The target is a DUF1127 domain-containing protein from Acuticoccus, possibly just one domain of it.

Target sequence: MTTNTTVARSRGTSILGAIAQKLRHAYTIRRRRAAFARMLNLDHHVLEDIGLTRADIYWGMSLPLEENAAVVVRNKRIADRRYGR

Starting nanobody, numbered sequentially along the chain: DVQLVESGGGVVQPGGSLRLSCVASGYTVSENANGWYRQAPGKEREKVAHINTFGTAFYADSAKGRFTISRDESKNTVYLQMNSLRPEDTAAYYCRAFIVESLEFYWGQGTLVTVSS

Every structure and change in binding described here is a computer prediction, not a measurement.

## Step 1: Positions 53 and 56

What does p.Thr53Pro/p.Thr56Asn do in the binder's CDR2?

Prediction: The pair is expected to hurt badly. Thr53 hydrogen-bonds to the backbone of target Ile50, whereas Pro53 rests against target Leu52. Asn56 loses threonine's faint contact with target Arg81, and the binder shifts. Proline lacks a backbone NH, a plausible cause, but the substitutions are not tested separately. The starting design remains the reference, the best so far.

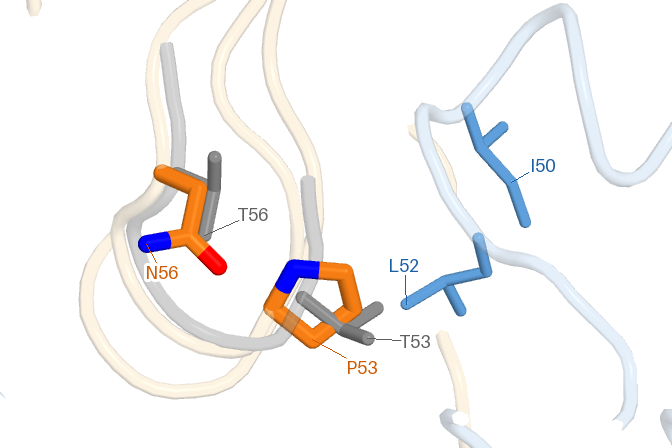
p.Thr53Pro/p.Thr56Asn near target Ile50 and Leu52, with the old binder laid onto the new pose, old side chains gray, new ones orange and target residues blue. Dashes in these pictures mark polar contacts in a single prediction; only those that persist from model to model count as bonds in the text.

## Step 2: Position 103

How does p.Leu103Gln in CDR3 fare?

Prediction: It is expected to hurt greatly. Leu103 lies against target Ala35, Phe36 and Met39, and with glutamine the model cannot place the binder reliably. A polar amide probably suits this greasy helix face poorly, so leucine stays.

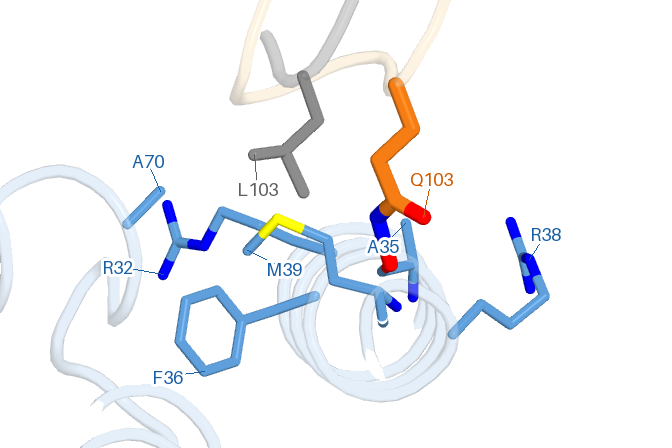
p.Leu103Gln beside target Ala35, Phe36 and Met39.

## Step 3: Position 53

What happens with p.Thr53Ile?

Prediction: This substitution is expected to help. Isoleucine gives up threonine's side-chain hydrogen bond but keeps the backbone-to-backbone bond with target Ile50, and it now nestles against target Ile50, Leu52 and Arg74. The spot seems to prefer a branched hydrocarbon to a hydroxyl. Ile53 joins the reference.

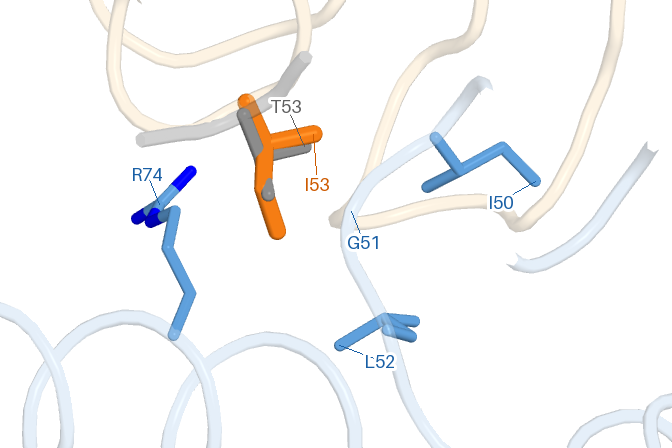
p.Thr53Ile among target Ile50, Gly51, Leu52 and Arg74.

## Step 4: Position 100

What is the effect of p.Val100Glu in CDR3?

Prediction: The change is expected to hurt severely. Val100 sits against target Ala70, Val71 and Arg74, while the glutamate variant has no dependable docking position. Despite the nearby arginine, covering the nonpolar residues with a charge is probably costly. Valine is kept.

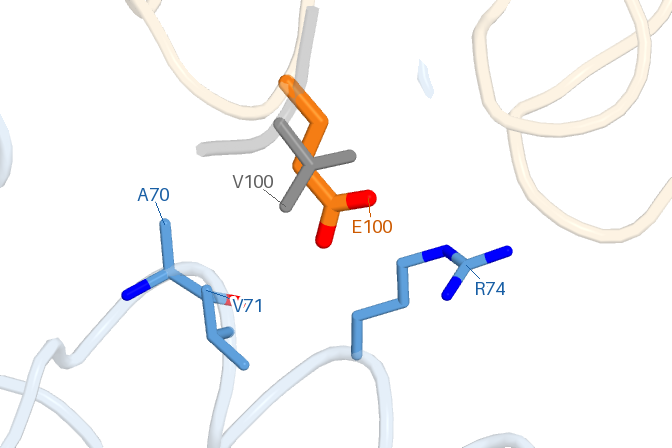
p.Val100Glu beside target Ala70, Val71 and Arg74.

## Step 5: Position 103

What follows from p.Leu103Pro?

Prediction: Proline is expected to hurt. It still touches target Ala35, Phe36 and Met39, and binder Phe98 gains contact with Met39. However, binder Glu101 loses its backbone hydrogen bond to target Asn68, and binder Val100 leaves target Val71. The rigid ring may distort CDR3, and the reference keeps leucine.

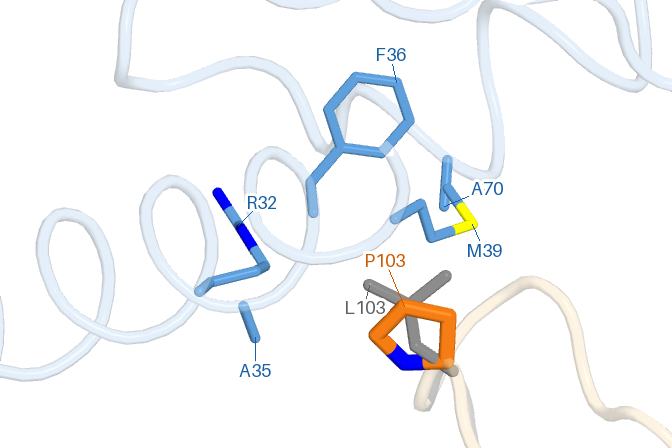
p.Leu103Pro facing target Ala35, Phe36 and Met39.

## Step 6: Position 54

Does p.Phe54Leu in CDR2 make a difference?

Prediction: Little change is expected. Phe54 spreads over target Gly51, Arg74, Arg77 and Ile78. Of these, leucine keeps only Arg77, but its backbone hydrogen-bonds to target Arg81, as does binder Thr56. The new bonds may offset the lost surface. Phe54 stays.

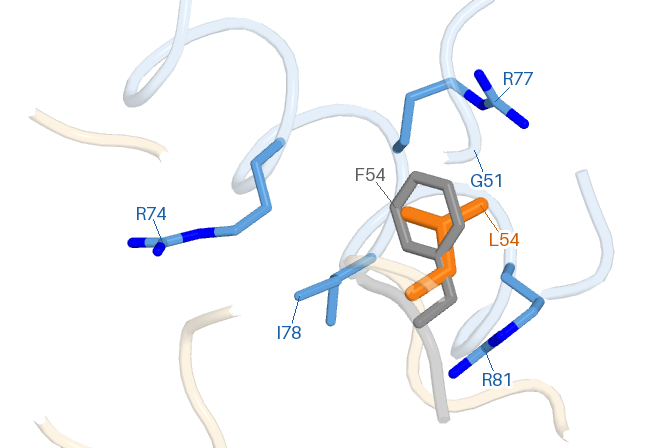
p.Phe54Leu near target Gly51, Arg74, Arg77, Ile78 and Arg81.

## Step 7: Position 98

How does the design respond to p.Phe98Leu in CDR3?

Prediction: This is expected to hurt a great deal. Both side chains touch target Ile50, but with leucine the binder moves. Binder His50 loses its hydrogen bond to target Asp49, binder Val100 leaves target Ala70, and the backbone bonding to target Arg74 rearranges. The ring may hold the surrounding contacts in register, and it is retained.

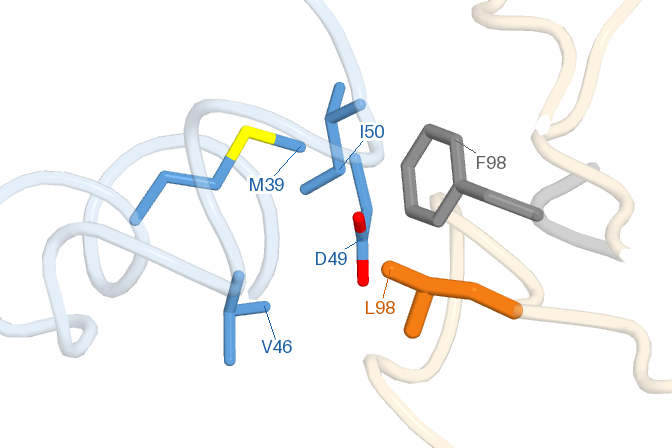
p.Phe98Leu near target Met39, Val46, Asp49 and Ile50.

## Step 8: Position 50

What comes of p.His50Val in CDR2?

Prediction: Valine is expected to hurt considerably. Binder His50 leans on target Asp49 and hydrogen-bonds to its backbone. Valine touches target Ile50 instead, and the binder docks differently. This position appears to need a hydrogen-bond donor that reaches Asp49, so the substitution is dropped.

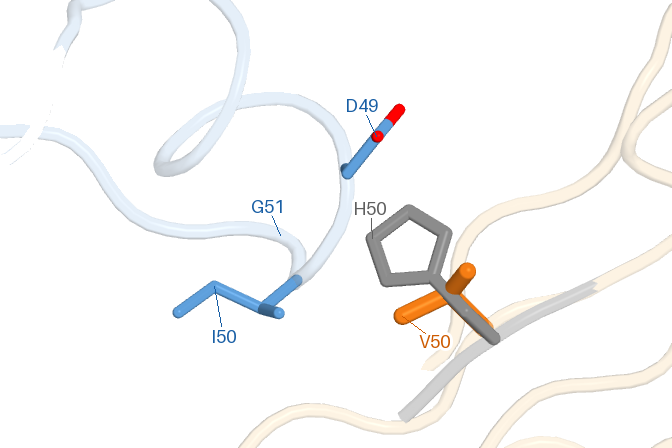
p.His50Val near target Asp49, Ile50 and Gly51, with the old binder laid onto the new pose.

## Step 9: Position 98

Where does p.Phe98Val leave the design?

Prediction: It is expected to hurt heavily. Valine preserves the contact with target Ile50, and binder Arg96 gains a salt bridge to target Asp49. Yet, as with leucine, binder His50 loses its bond to Asp49 and binder Val100 leaves target Ala70. Merely touching Ile50 seems insufficient, and Phe98 remains.

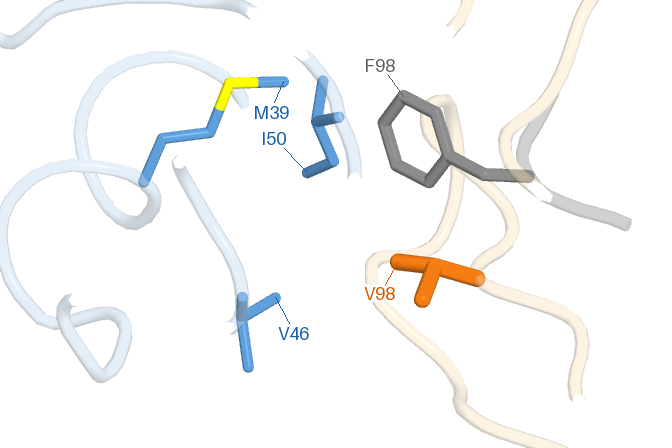
p.Phe98Val near target Met39, Val46 and Ile50.

## Step 10: Position 98

What does the model make of p.Phe98Met?

Prediction: Methionine is also expected to hurt badly. It reaches target Asp49 as well as Ile50, but the binder is displaced, its His50 loses the bond to Asp49, and its Val100 slips from target Ala70 and Val71 to Met39. Nonpolar side chains of different shapes all fall short, suggesting that the flat, bulky ring matters. The reference is unchanged.

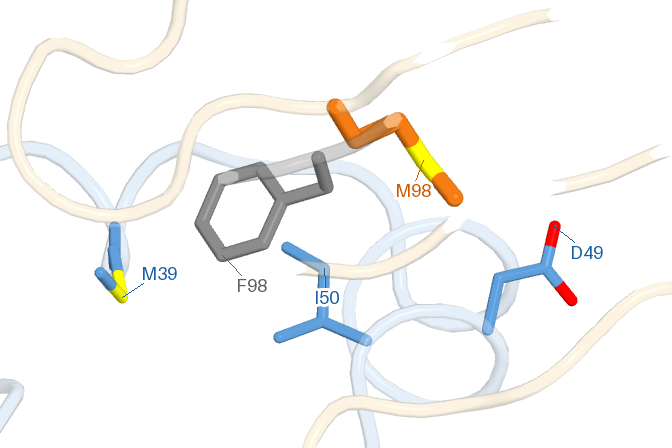
p.Phe98Met beside target Met39, Asp49 and Ile50.

## Step 11: Position 50

How does p.His50Arg play out?

Prediction: Arginine is expected to help. It stays against target Asp49 and trades histidine's hydrogen bond to the backbone for a salt bridge with the side chain. Binder Asn52 also gains contact with target Ile50. A long, positive donor is a natural partner for the carboxylate, which likely explains the gain. Arg50 is carried forward.

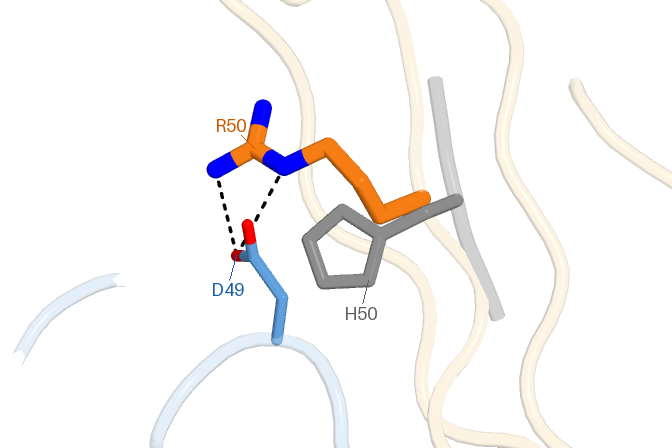
p.His50Arg facing target Asp49.

## Step 12: Position 53

Does p.Ile53Val alter the picture?

Prediction: The two are expected to perform about equally. Valine keeps the backbone bond to target Ile50 and the contact with target Arg74, though its shorter side chain no longer rests on Ile50 or Leu52. Those extra contacts seem dispensable, provided the residue is nonpolar and the backbone bond survives. Ile53 stays.

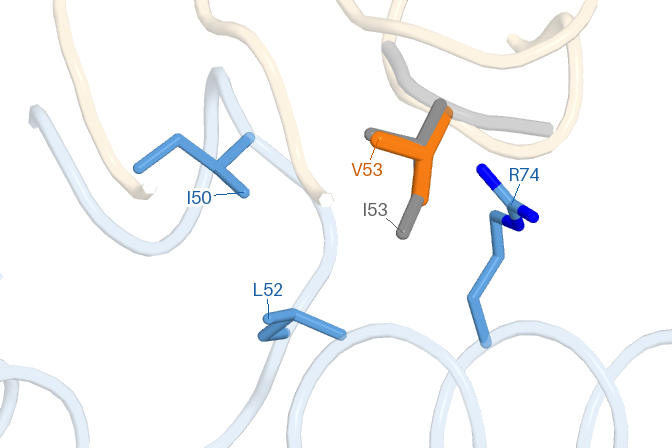
p.Ile53Val near target Ile50, Leu52 and Arg74.

## Step 13: Positions 33 and 105

What does p.Ala33Met/p.Phe105Trp bring?

Prediction: Together they are expected to help. In CDR1, Ala33 only grazes target Asp49 and Ile50, while methionine settles against both. In CDR3, tryptophan covers target Val46 and Ile50, as phenylalanine does. Some contacts go, including that of binder Leu103 with target Met39. The larger side chains may fill the space around Ile50 better, though neither can be credited alone. Both enter the reference.

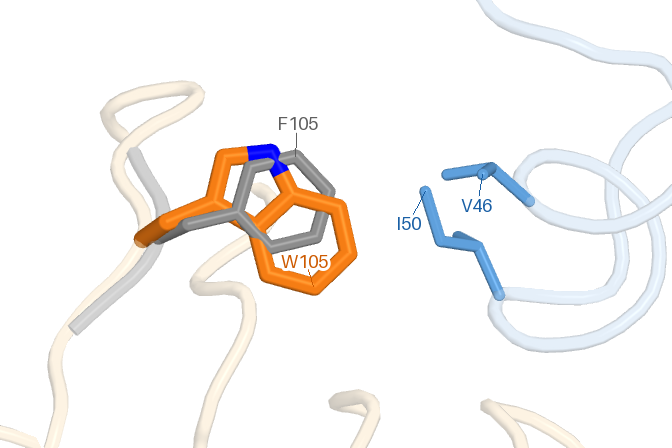
p.Phe105Trp beside target Val46 and Ile50.

## Step 14: Positions 50 and 100

What is the result of p.Arg50His/p.Val100Ile?

Prediction: This combination is expected to hurt sharply. Histidine swaps the salt bridge with target Asp49 for the earlier hydrogen bond to its backbone. Ile100 keeps target Ala70 and Arg74 but misses Val71. Undoing step 11 probably contributes, so isoleucine's own effect is unknown. Neither substitution is adopted.

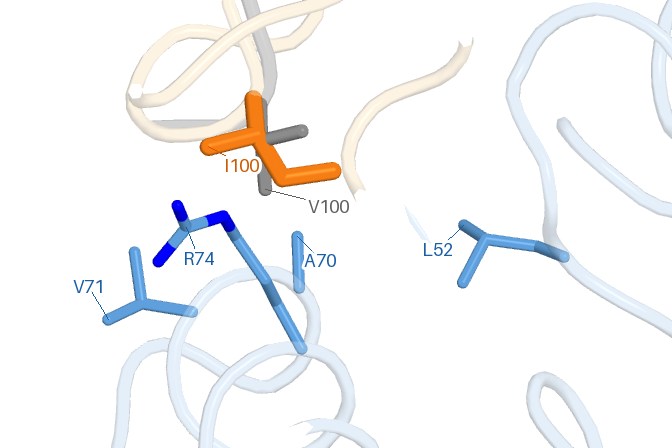
p.Val100Ile near target Leu52, Ala70, Val71 and Arg74.

## Step 15: Position 100

How does p.Val100Glu fare in the current reference?

Prediction: Once again it is expected to hurt greatly. Valine's fit against target Ala70, Val71 and Arg74 gives way to a complex the model cannot settle on. Gains elsewhere do not appear to make a charge tolerable here, and Val100 remains.

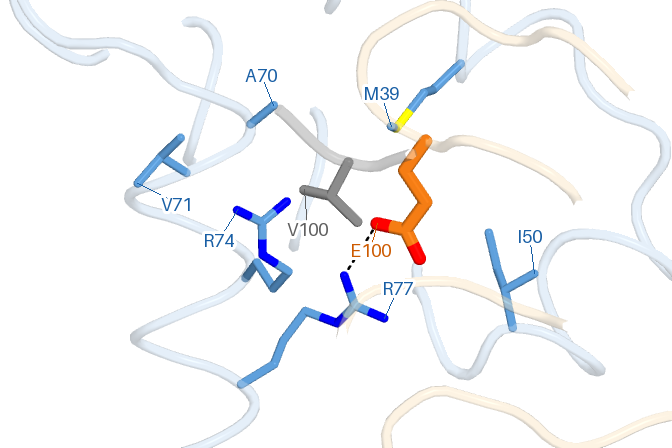
p.Val100Glu with target Ala70, Val71, Arg74 and Arg77 nearby.

## Step 16: Position 54

What changes with p.Phe54Tyr?

Prediction: It is expected to neither help nor hurt. Tyrosine keeps the ring's contacts with target Gly51, Arg77, Ile78 and Arg81, adding hydrogen bonds to Arg77 and the Gly51 backbone. These may simply replace bonds to water. Phe54 is retained.

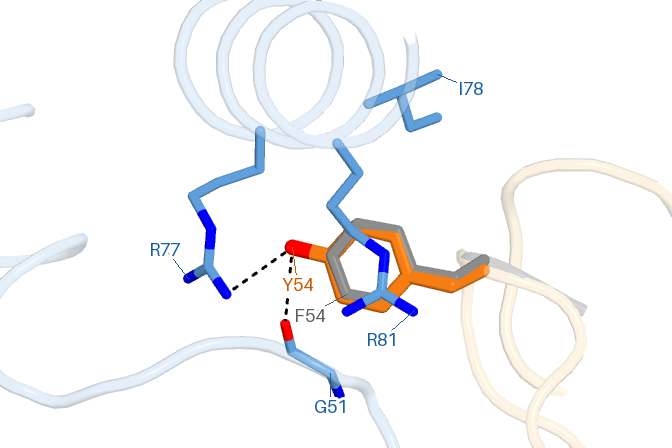
p.Phe54Tyr among target Gly51, Arg77, Ile78 and Arg81.

## Step 17: Position 33

What happens on making p.Met33Phe?

Prediction: Phenylalanine is expected to hurt severely. Met33 fits against target Asp49 and Ile50, but the variant yields no trustworthy complex. A space that accepts alanine or flexible methionine may be too tight for a rigid ring. Methionine stays.

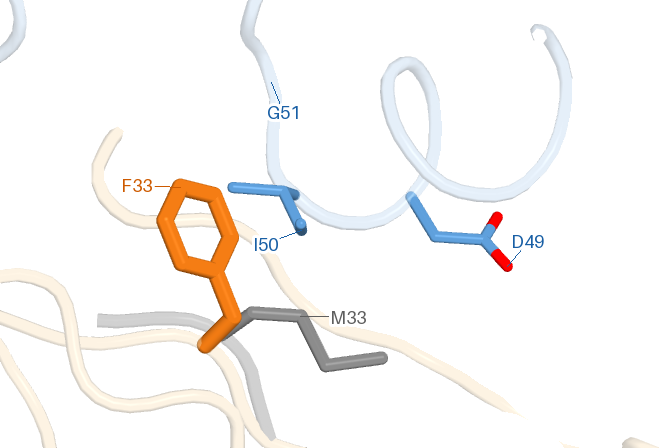
p.Met33Phe near target Asp49, Ile50 and Gly51, with the variant laid onto the earlier design's pose.

## Step 18: Position 31

Does p.Glu31Asp in CDR1 matter?

Prediction: Essentially no change is expected. Aspartate keeps the backbone hydrogen bond to target Arg74 and the contacts with Arg74 and Ile78. Since that bond uses the binder's main chain, side-chain length probably matters little. The reference keeps Glu31.

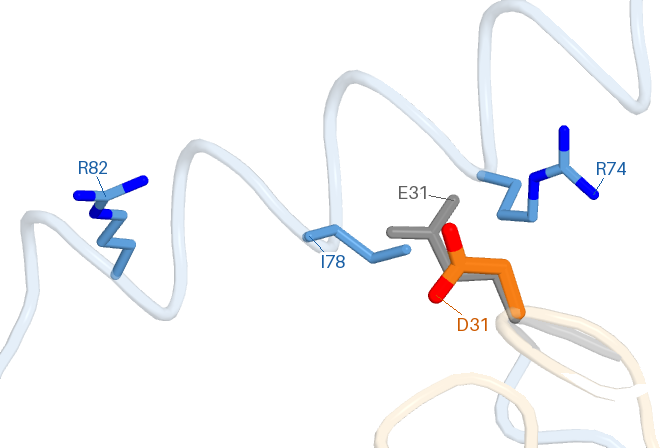
p.Glu31Asp near target Arg74, Ile78 and Arg82.

## What this target wants

The best design is the reference from step 13, p.Ala33Met/p.His50Arg/p.Thr53Ile/p.Phe105Trp. It has a confidently modelled interface and is predicted to bind far better than the starting nanobody.

Final sequence: DVQLVESGGGVVQPGGSLRLSCVASGYTVSENMNGWYRQAPGKEREKVARINIFGTAFYADSAKGRFTISRDESKNTVYLQMNSLRPEDTAAYYCRAFIVESLEWYWGQGTLVTVSS

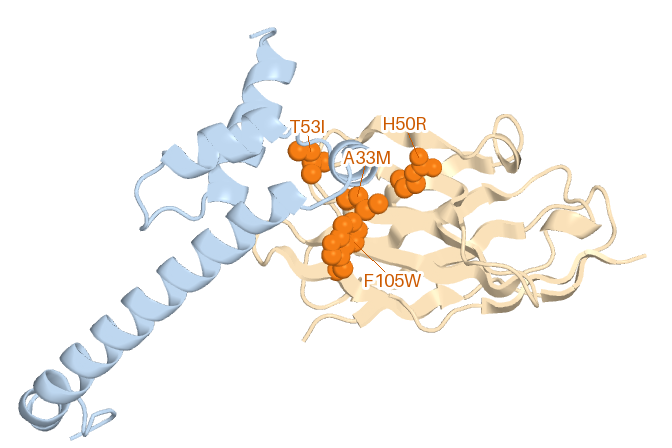
The whole final complex, with the target pale blue, the binder pale orange and the side chains that differ from the start as orange spheres.

The predictions favor a binder that wraps around target Asp49 and Ile50, at the end of a helix. Asp49 takes salt bridges from binder Arg50 and framework Lys47. Ile50 takes a backbone hydrogen bond from binder position 53, where isoleucine or valine serves, and nonpolar cover from binder Met33, Phe98 and Trp105. Phe98 beats every replacement tried, while Met33 and Trp105 are supported as a pair.

On the neighboring helices, the model favors nonpolar CDR3 side chains: Val100 against target Ala70 and Val71, and Leu103 against target Ala35 and Phe36. There is more freedom along the target's arginine-rich helix, where binder position 54 accepts phenylalanine, tyrosine or leucine, and position 31 either acidic residue.

The predictions argue against glutamate at binder position 100, glutamine or proline at 103, valine at 50, phenylalanine at 33 and losing the ring at 98. Proline at 53 is also suspect, though it is only tested alongside another substitution.